Minibinder variants against the Cu-Zn superoxide dismutase of Paramecium bursaria Chlorella virus 1

Target sequence: MTKNTSSLNVTKPVSAIAVLEGPVKGTVRFVEESSKVKISVDISGLKPNRKHGFHVHEAGDLTDGCTSACAHFNPFGTAHGGPDSKIRHVGDLGNILADKNGKAKYSFYDSMIKLRGKCNIIGRAIVVHADTDDLGLGGNAESLKTGNAGKRIGCAVIGYAKENFC

Starting binder sequence: GPPDVPRAEKRRLYRWLLMKMSRRNRRRLRRAARRGDRKEVEELFYRAMRRVVREAGFSDEEVRGYAAAVAEGYIKEVRQ

Structure prediction before any mutation:
């Protein structure tokens, strides 16, 4: 962080950013909006016309690539689910959809992740997966942990965005 | 109040709860389900669930509602 976070204006919506670098590249932006967080993806290099598992992982530690991000952010110890499940990991953001050009550029909302407090995702990691997240409905043990989303093909630490400061 | 839980969600939830239970309690649960003993099945699922979801801010009434819905789905699957 290049700026003193003590100057963060607590009355202004917090913004966070993750910058993916590599074959799967782009940005994921998070902005507080009332009781929800607006998530804006602008990602390329995805497998075209496919859904890709999309989750916040507990650790913002990329010392061993995306593996060191550990498991889904799950502070309550619940089952893996979809974003519309009441019982889900906090980090269970479902899937992002790549268009015919392998790009995902759109916004959506989540009501469980936060940018402050217990469910704060800042300092954690966003991870994009190779395969579709089955939202816990796949019928095997792995479905209840990861949604069978497969390999981690892109990841980035979630940090405070510059808009909070400048 | 108690949630209206789709069948697929009931299945997801009881499979998750089975993973949290001891082998002894899973066996007891299956026997109770084969007999159609809804009360015992509900109590076992409620006990398995309550500790985990209490930290997530669910009320006891909500947990009992989920346990009832899950028990219904589990009994149906075991008896088919």
């Amino acid at each position: 962080m290049t700026k003193n976070t003590s100057s963060l204006n607590v009355t202004k919506p917090v913004s966070a950013i993750a910058v993916l670098e590599g074959p799967v590249k782009g940005t994921v932006r998070f902005v507080e909006e009332s009781s929800k967080v607006k998530i804006s993806v602008d990602i390329s290099g995805l497998k075209p016309n496919r859904k890709h598992g999309f989750h916040v992982h507990e650790a913002g530690d990329l010392t061993d690539g995306c593996t060191s991000a550990c498991a889904h952010f799950n502070p309550f110890g619940t089952a893996h689910g979809g974003p519309d499940s009441k019982i889900r990991h906090v980090g269970d953001l479902g899937n992002i959809l790549a268009d015919k050009n392998g790009k995902a550029k759109y916004s959506f909302y989540d009501s469980m992740i936060k940018l402050r407090g217990k469910c704060n995702i800042i300092g954690r990691a966003i991870v994009v997966h190779a395969d579709t997240d089955d939202l816990g409905l796949g019928g095997n043990a792995e479905s209840l942990k990861t949604g069978n989303a497969g390999k981690r093909i892109g990841c980035a630490v979630i940090g405070y965005a510059k808009e909070n400061f400048c | 109040g108690p949630p209206d839980v789709p069948r697929a969600e009931k299945r997801r939830l009881y499979r998750w709860l089975l993973m949290k239970m001891s082998r002894r309690n899973r066996r007891r649960l299956r026997r109770a389900a084969r007999r159609g003993d809804r009360k015992e099945v509900e109590e076992l699922f409620y006990r398995a669930m309550r500790r985990v979801v209490r930290e997530a801010g669910f009320s006891d009434e909500e947990v009992r509602g989920y346990a009832a819905a899950v028990a219904e789905g589990y009994i149906k699957e075991v008896r088919q």

All structures and binding effects described here are computed predictions, not measurements.

1. N25M left predicted affinity about the same, and the starting design remained the current lead. Neither asparagine nor methionine at this position in binder helix 2 made a lasting contact with the target, which probably explains the indifference. Elsewhere, binder Glu55 gained a salt bridge to target Lys118, while binder Met19 lost its packing against target Leu144.

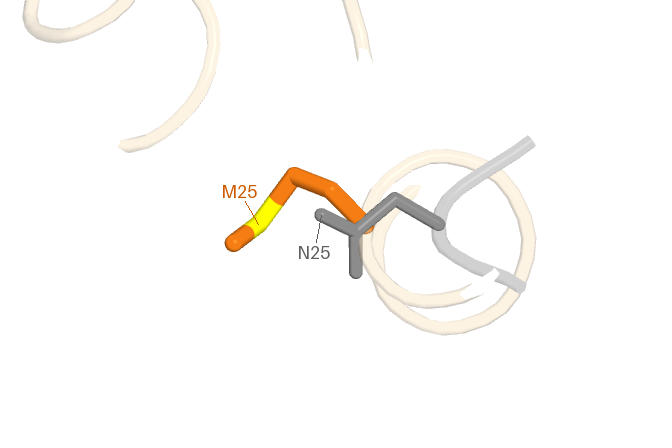
N25M, with the old side chain in gray and the new one in orange; target residues, blue in close-ups, are too distant to appear here. Each close-up shows one of several predicted models, with close polar atoms joined by dashes; the text counts only contacts that most of the models share.

2. R15L produced a large predicted gain and became the current lead. In binder helix 1, Arg15 had only grazed target Gly139 and Leu144, whereas leucine settled against Gly139. Glycine leaves its backbone exposed, and a compact nonpolar side chain may cover that surface more easily than a long, charged one that prefers water.

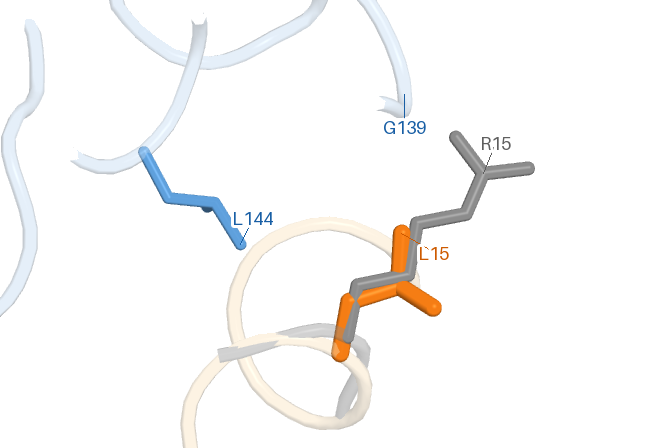
R15L beside target Gly139 and Leu144.

3. R11K made no appreciable difference to predicted binding and was not adopted. Binder Arg11, in helix 1, had been marginally in contact with target Gly139; lysine kept the positive charge but found no steady partner. Binder Glu62 gained a salt bridge to target Lys86 as binder Phe58 lost its packing against target Ile87.

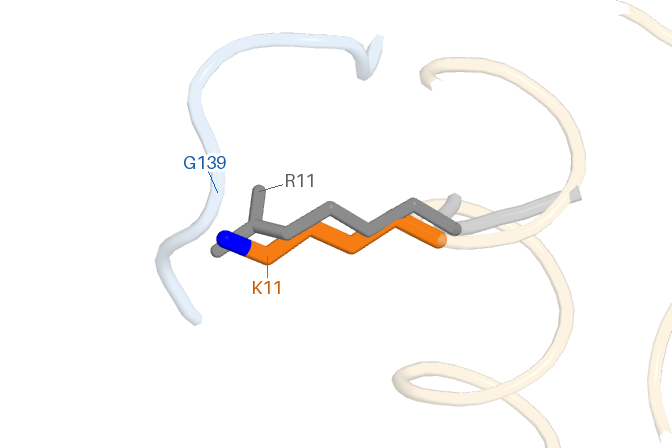
R11K near target Gly139.

4. R12H was predicted to bind far more weakly and was set aside. From helix 1, binder Arg12 had hydrogen-bonded to the backbone of target His80 and Ile87 while lying against Gly136 and Leu137. The histidine variant could not be placed reliably on the target. Histidine probably lacked the reach and the array of hydrogen-bond donors that let arginine span these loop segments.

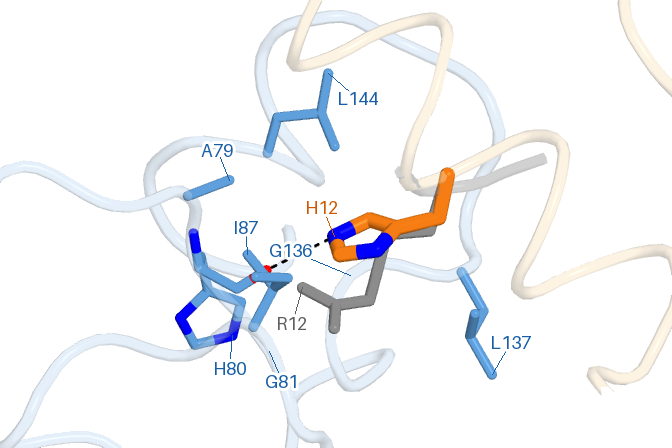
R12H among target residues including His80, Ile87, Gly136 and Leu137.

5. With A69G, predicted affinity decreased, so alanine stayed. Neither residue at this site in binder helix 4 engaged the target consistently. Glycine tends to destabilize helices, so the cost may have come through the binder's fold. Contact changes elsewhere were mixed and did not explain the loss.

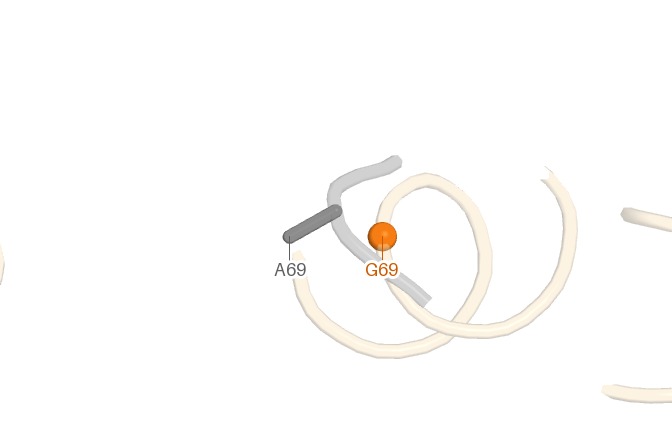
A69G, with no target residue near enough to be shown.

6. E55V was about level with the current lead in predicted affinity and was not kept. Binder Glu55, in helix 3, had rested against target Phe76, which valine hardly reached. The neighboring binder Arg54 picked up both packing and a backbone-to-backbone hydrogen bond with Phe76, possibly offsetting the packing lost here and elsewhere.

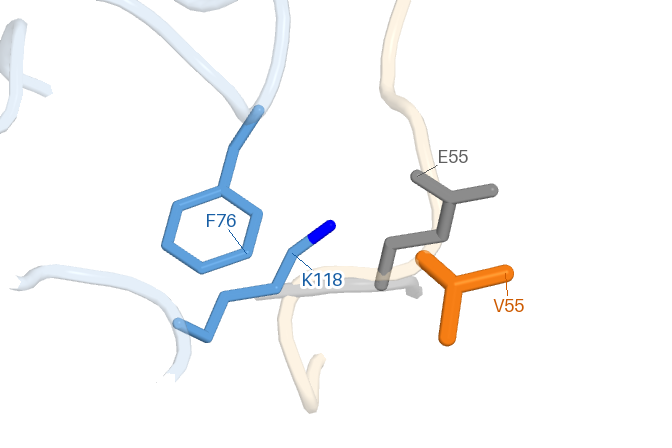
E55V with target Phe76 and Lys118.

7. V52F was a better predicted binder and became the current lead, carrying Leu15 with it. Valine in binder helix 3 had leaned on target Thr78; phenylalanine lay against target Gly77 instead. A broad, flat ring may suit the exposed backbone of this loop glycine better than a short, branched side chain does.

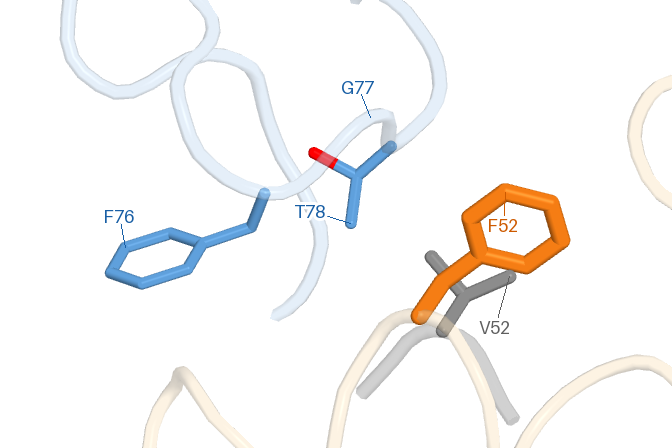
V52F alongside target Phe76, Gly77 and Thr78.

8. A8E+R12T caused a large predicted loss and was dropped. Binder Ala8 had only brushed target Leu137, and the variant had no dependable modelled position on the target. Threonine was probably too short to reproduce the hydrogen bonds of binder Arg12. That would agree with R12H, although the effect of the added glutamate could not be separated.

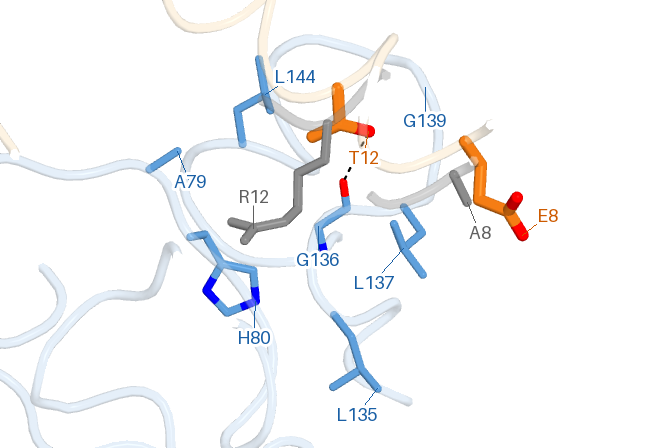
A8E+R12T with target residues including His80, Gly136 and Leu137.

9. M49T sharply decreased predicted affinity, and methionine was retained in binder helix 3. Both side chains only skimmed target Ile87, so direct contact did not account for the result. However, binder Trp16 and Tyr66 lost their packing against Ile87, Tyr66 moving to target Lys86, and binder Phe52 came away from target Gly77. The long, nonpolar methionine may have supported these aromatic residues in a way that threonine could not.

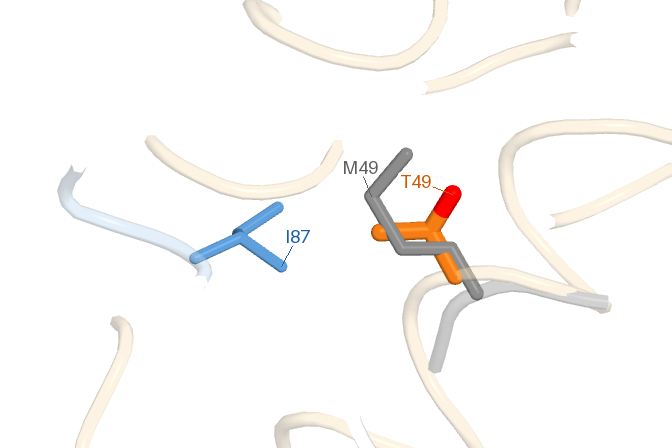
M49T near target Ile87.

10. L15Y was a poorer predicted binder than the current lead, which kept its leucine. Tyrosine gave up the fit against target Gly139 and made only glancing contact with target Leu144; binder Val53 also lost its packing against target Ile87. Taken with the original arginine, this suggested that a longer side chain with a polar tip fitted the site less well than leucine.

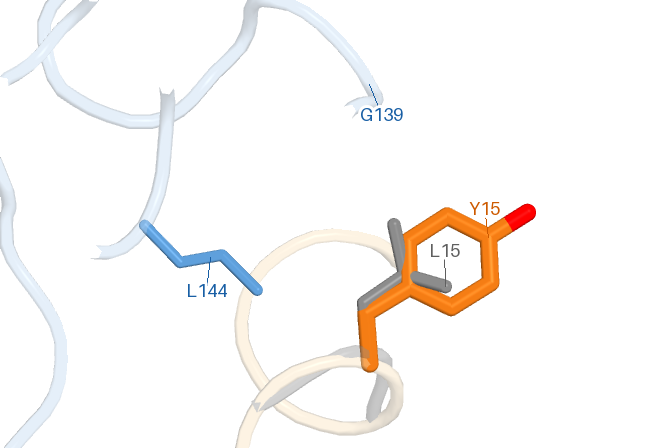
L15Y beside target Gly139 and Leu144.

11. M19E+F52V gave a predicted loss and was not carried forward. Back at binder position 52, valine only grazed target Phe76, Gly77 and Thr78. Glutamate at binder position 19 sat loosely by target Ala141 and Leu144, where methionine had also made little contact. Undoing V52F could have been enough to explain the loss, so any cost of placing a charge by that nonpolar patch remained uncertain.

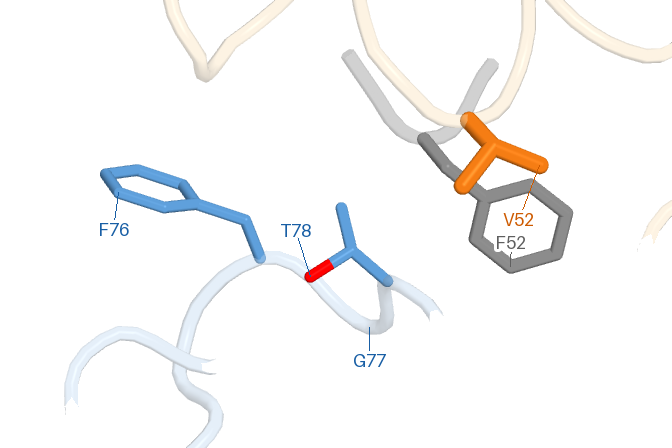
The F52V replacement with target Phe76, Gly77 and Thr78.

12. W16I was predicted to bind more weakly, so tryptophan stayed in binder helix 1. Its large ring system had stretched across target Thr78, Ala79 and Ile87, whereas isoleucine met Ala79 and Leu144. Binder Leu15, Phe52 and Glu55 also lost their packing against the target, despite new contacts from binder Ala8 and Arg12. The smaller side chain may have shifted how the whole binder sat.

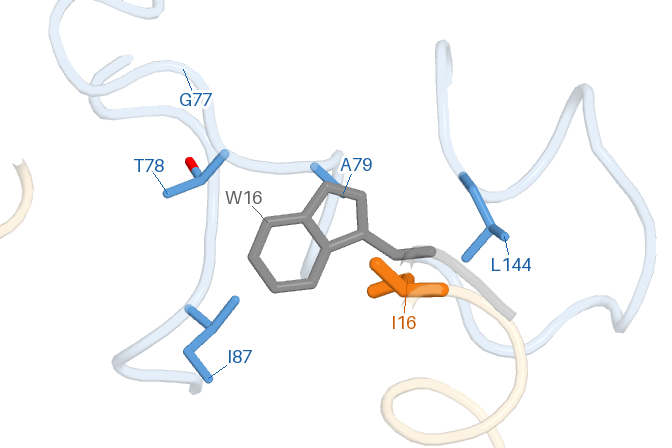
W16I with target Gly77, Thr78, Ala79, Ile87 and Leu144.

13. For W16L+F58L, predicted affinity decreased and the current lead stood. Leucine at binder loop position 58 preserved the contacts with target Lys86 and Ile87. Binder Leu16 behaved as isoleucine had, trading target Thr78 and Ile87 for Leu144, with the same changes elsewhere. The resemblance pointed toward the missing tryptophan, although a contribution from F58L could not be excluded.

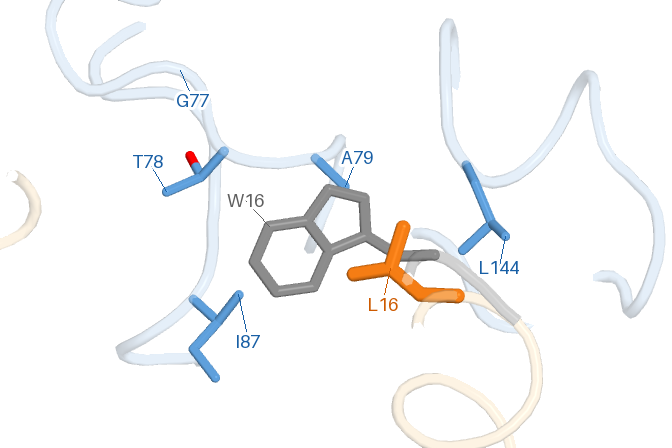
The W16L replacement with target Gly77, Thr78, Ala79, Ile87 and Leu144.

14. A56I+Y66W left predicted binding essentially unchanged, and neither replacement was taken up. Isoleucine in binder helix 3 met target Phe76 as alanine had, while tryptophan in binder helix 4 lay against target Lys86 instead of Ile87. The extra bulk seemed to be tolerated, though opposing effects might have cancelled.

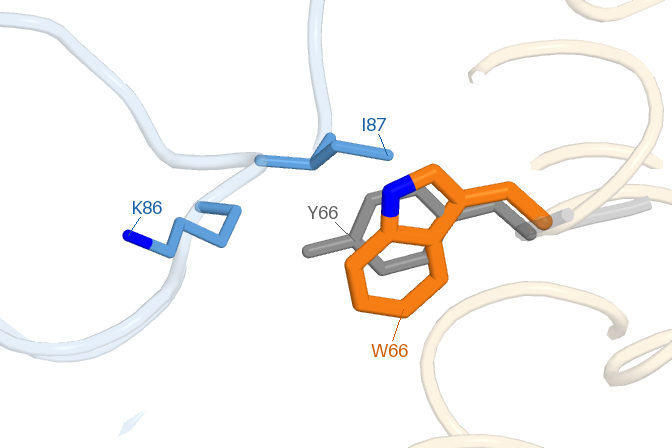
The Y66W replacement beside target Lys86 and Ile87.

15. R11K+V53L was predicted to bind more tightly, and both replacements passed into the current lead. Binder Lys11 had no persistent target contact, and R11K alone had been neutral in an earlier lead, making V53L the likelier cause. Binder Leu53 met target Ile87 as valine had, perhaps fitting that nonpolar side chain more snugly with its longer reach. The contacts alone did not explain the gain, since binder Trp16 lost its packing against Ile87 and binder Glu55 against target Phe76.

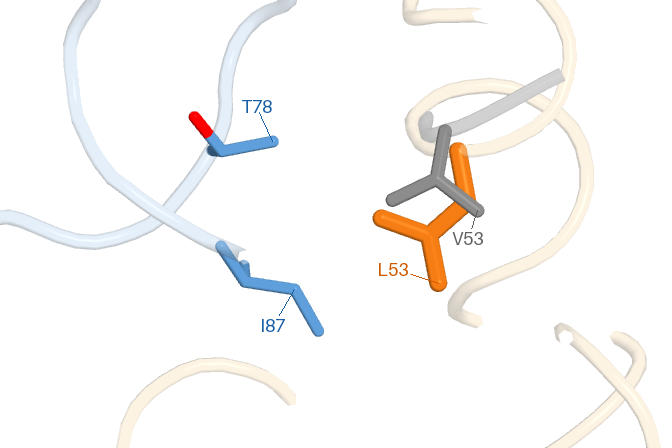
The V53L replacement with target Thr78 and Ile87.

16. R12D+F58E was a far poorer predicted binder and was discarded. No reliable binding arrangement emerged. Aspartate could not donate the hydrogen bonds that binder Arg12 had made to the target backbone, and glutamate put a charge where binder Phe58 had covered target Lys86 and Ile87. Either replacement, or both, could have been responsible.

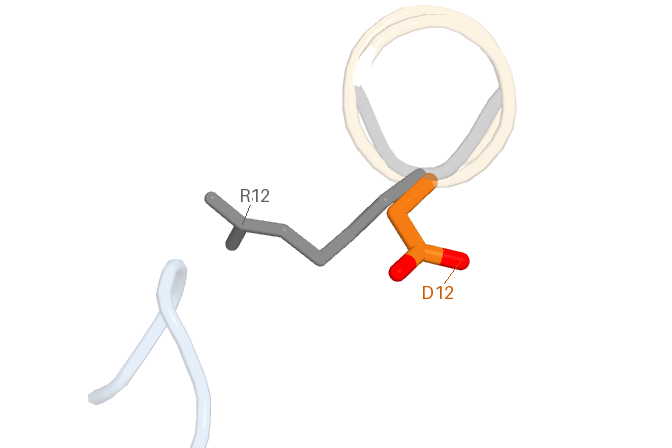
The R12D replacement, with the old binder overlaid on the new pose and no target residue close enough to draw.

17. R12M+L13I brought a large predicted loss, leaving the current lead in place. Binder Met12 lay against target Gly136 and Leu144 but made none of arginine's hydrogen bonds, while binder Ile13 kept leucine's contact with target Ile87. Binder Phe58 and Tyr66 lost their packing against Ile87, and binder Trp16 lost a hydrogen bond to the backbone of target Gly77. Nonpolar contact seemed a poor substitute for arginine's bonds, though L13I may have added to the loss.

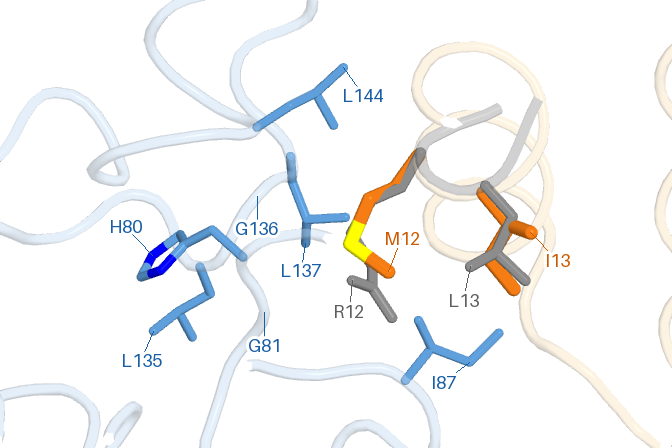
R12M+L13I among target residues including His80, Ile87, Gly136 and Leu144.

18. M19F decreased predicted affinity and was not kept. In the current lead, binder Met19 rested against Ala141 and Leu144 in a target helix, and phenylalanine did the same. With no contact lost, the reason was unclear; flexible methionine may simply have conformed to this surface better than a rigid ring.

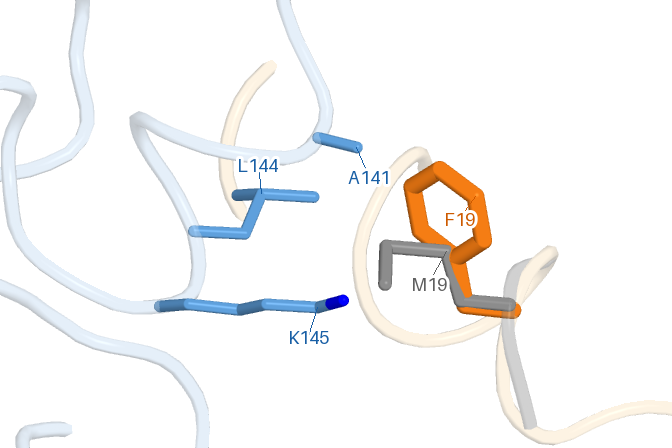
M19F beside target Ala141, Leu144 and Lys145.

19. W16S+M19L was predicted to bind much more weakly and was rejected. Binder Leu19 maintained contact with target Ala141 and Leu144, but binder Ser16 lost tryptophan's hydrogen bond to target Gly77 and its coverage of Thr78 and Ala79. Binder Lys20 bonded to Gly77 instead, while binder Leu15 and Phe52 left their target glycines. Serine was plausibly too small for the site, although the two replacements were not tested apart.

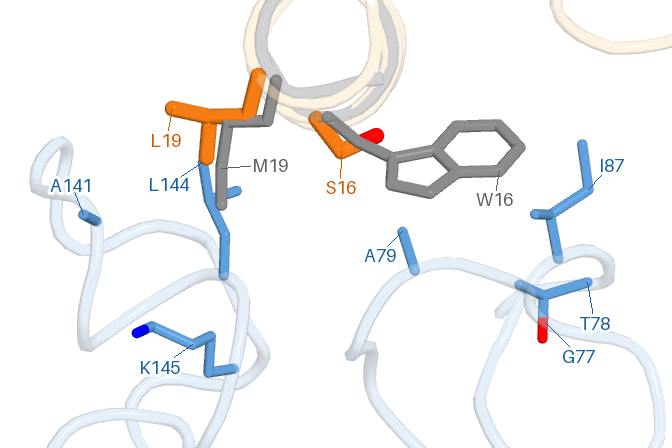
W16S+M19L with target residues including Gly77, Thr78, Ala79, Ala141 and Leu144.

The best design overall was variant 15, which carried R11K+R15L+V52F+V53L and was predicted to bind far more tightly than the start.

Final binder sequence: GPPDVPRAEKKRLYLWLLMKMSRRNRRRLRRAARRGDRKEVEELFYRAMRRFLREAGFSDEEVRGYAAAVAEGYIKEVRQ

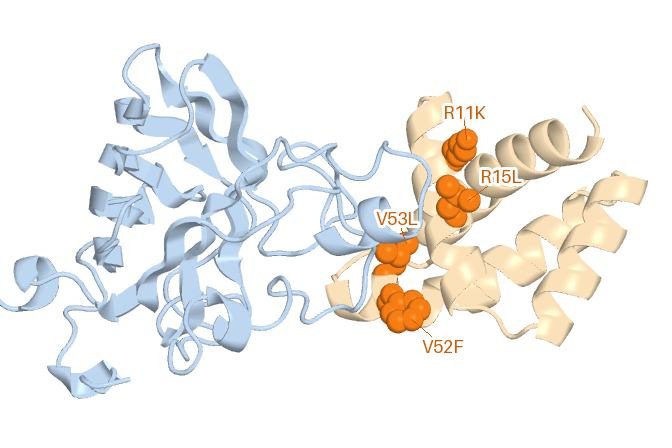
The final complex, with the target in pale blue, the binder in pale orange and the side chains that differ from the start as orange spheres.

The predictions favored a binder that combined hydrogen bonds to the target's loop backbone with close nonpolar packing. Binder Arg12, bonded to target His80 and Ile87, appeared central: every variant that replaced it suffered a large predicted loss. Tryptophan was preferred at binder position 16, where it covered target Thr78 and Ala79 and bonded to Gly77. The target's glycines were best served by binder Leu15 over Gly139 and the ring of binder Phe52 over Gly77.

Around target Ile87, the favored design gathered the largely nonpolar binder residues Leu13, Leu53, Phe58 and Tyr66, with Met49 probably giving indirect support. Flexible binder Met19 suited target Ala141 and Leu144, and small binder Ala56 sufficed against target Phe76. Binder positions 11, 25 and 55 tolerated the replacements tried. On the binder, the predictions argued against removing Arg12, shrinking Trp16, putting a long polar-tipped residue at 15, or introducing phenylalanine at 19, threonine at 49 or glycine at 69.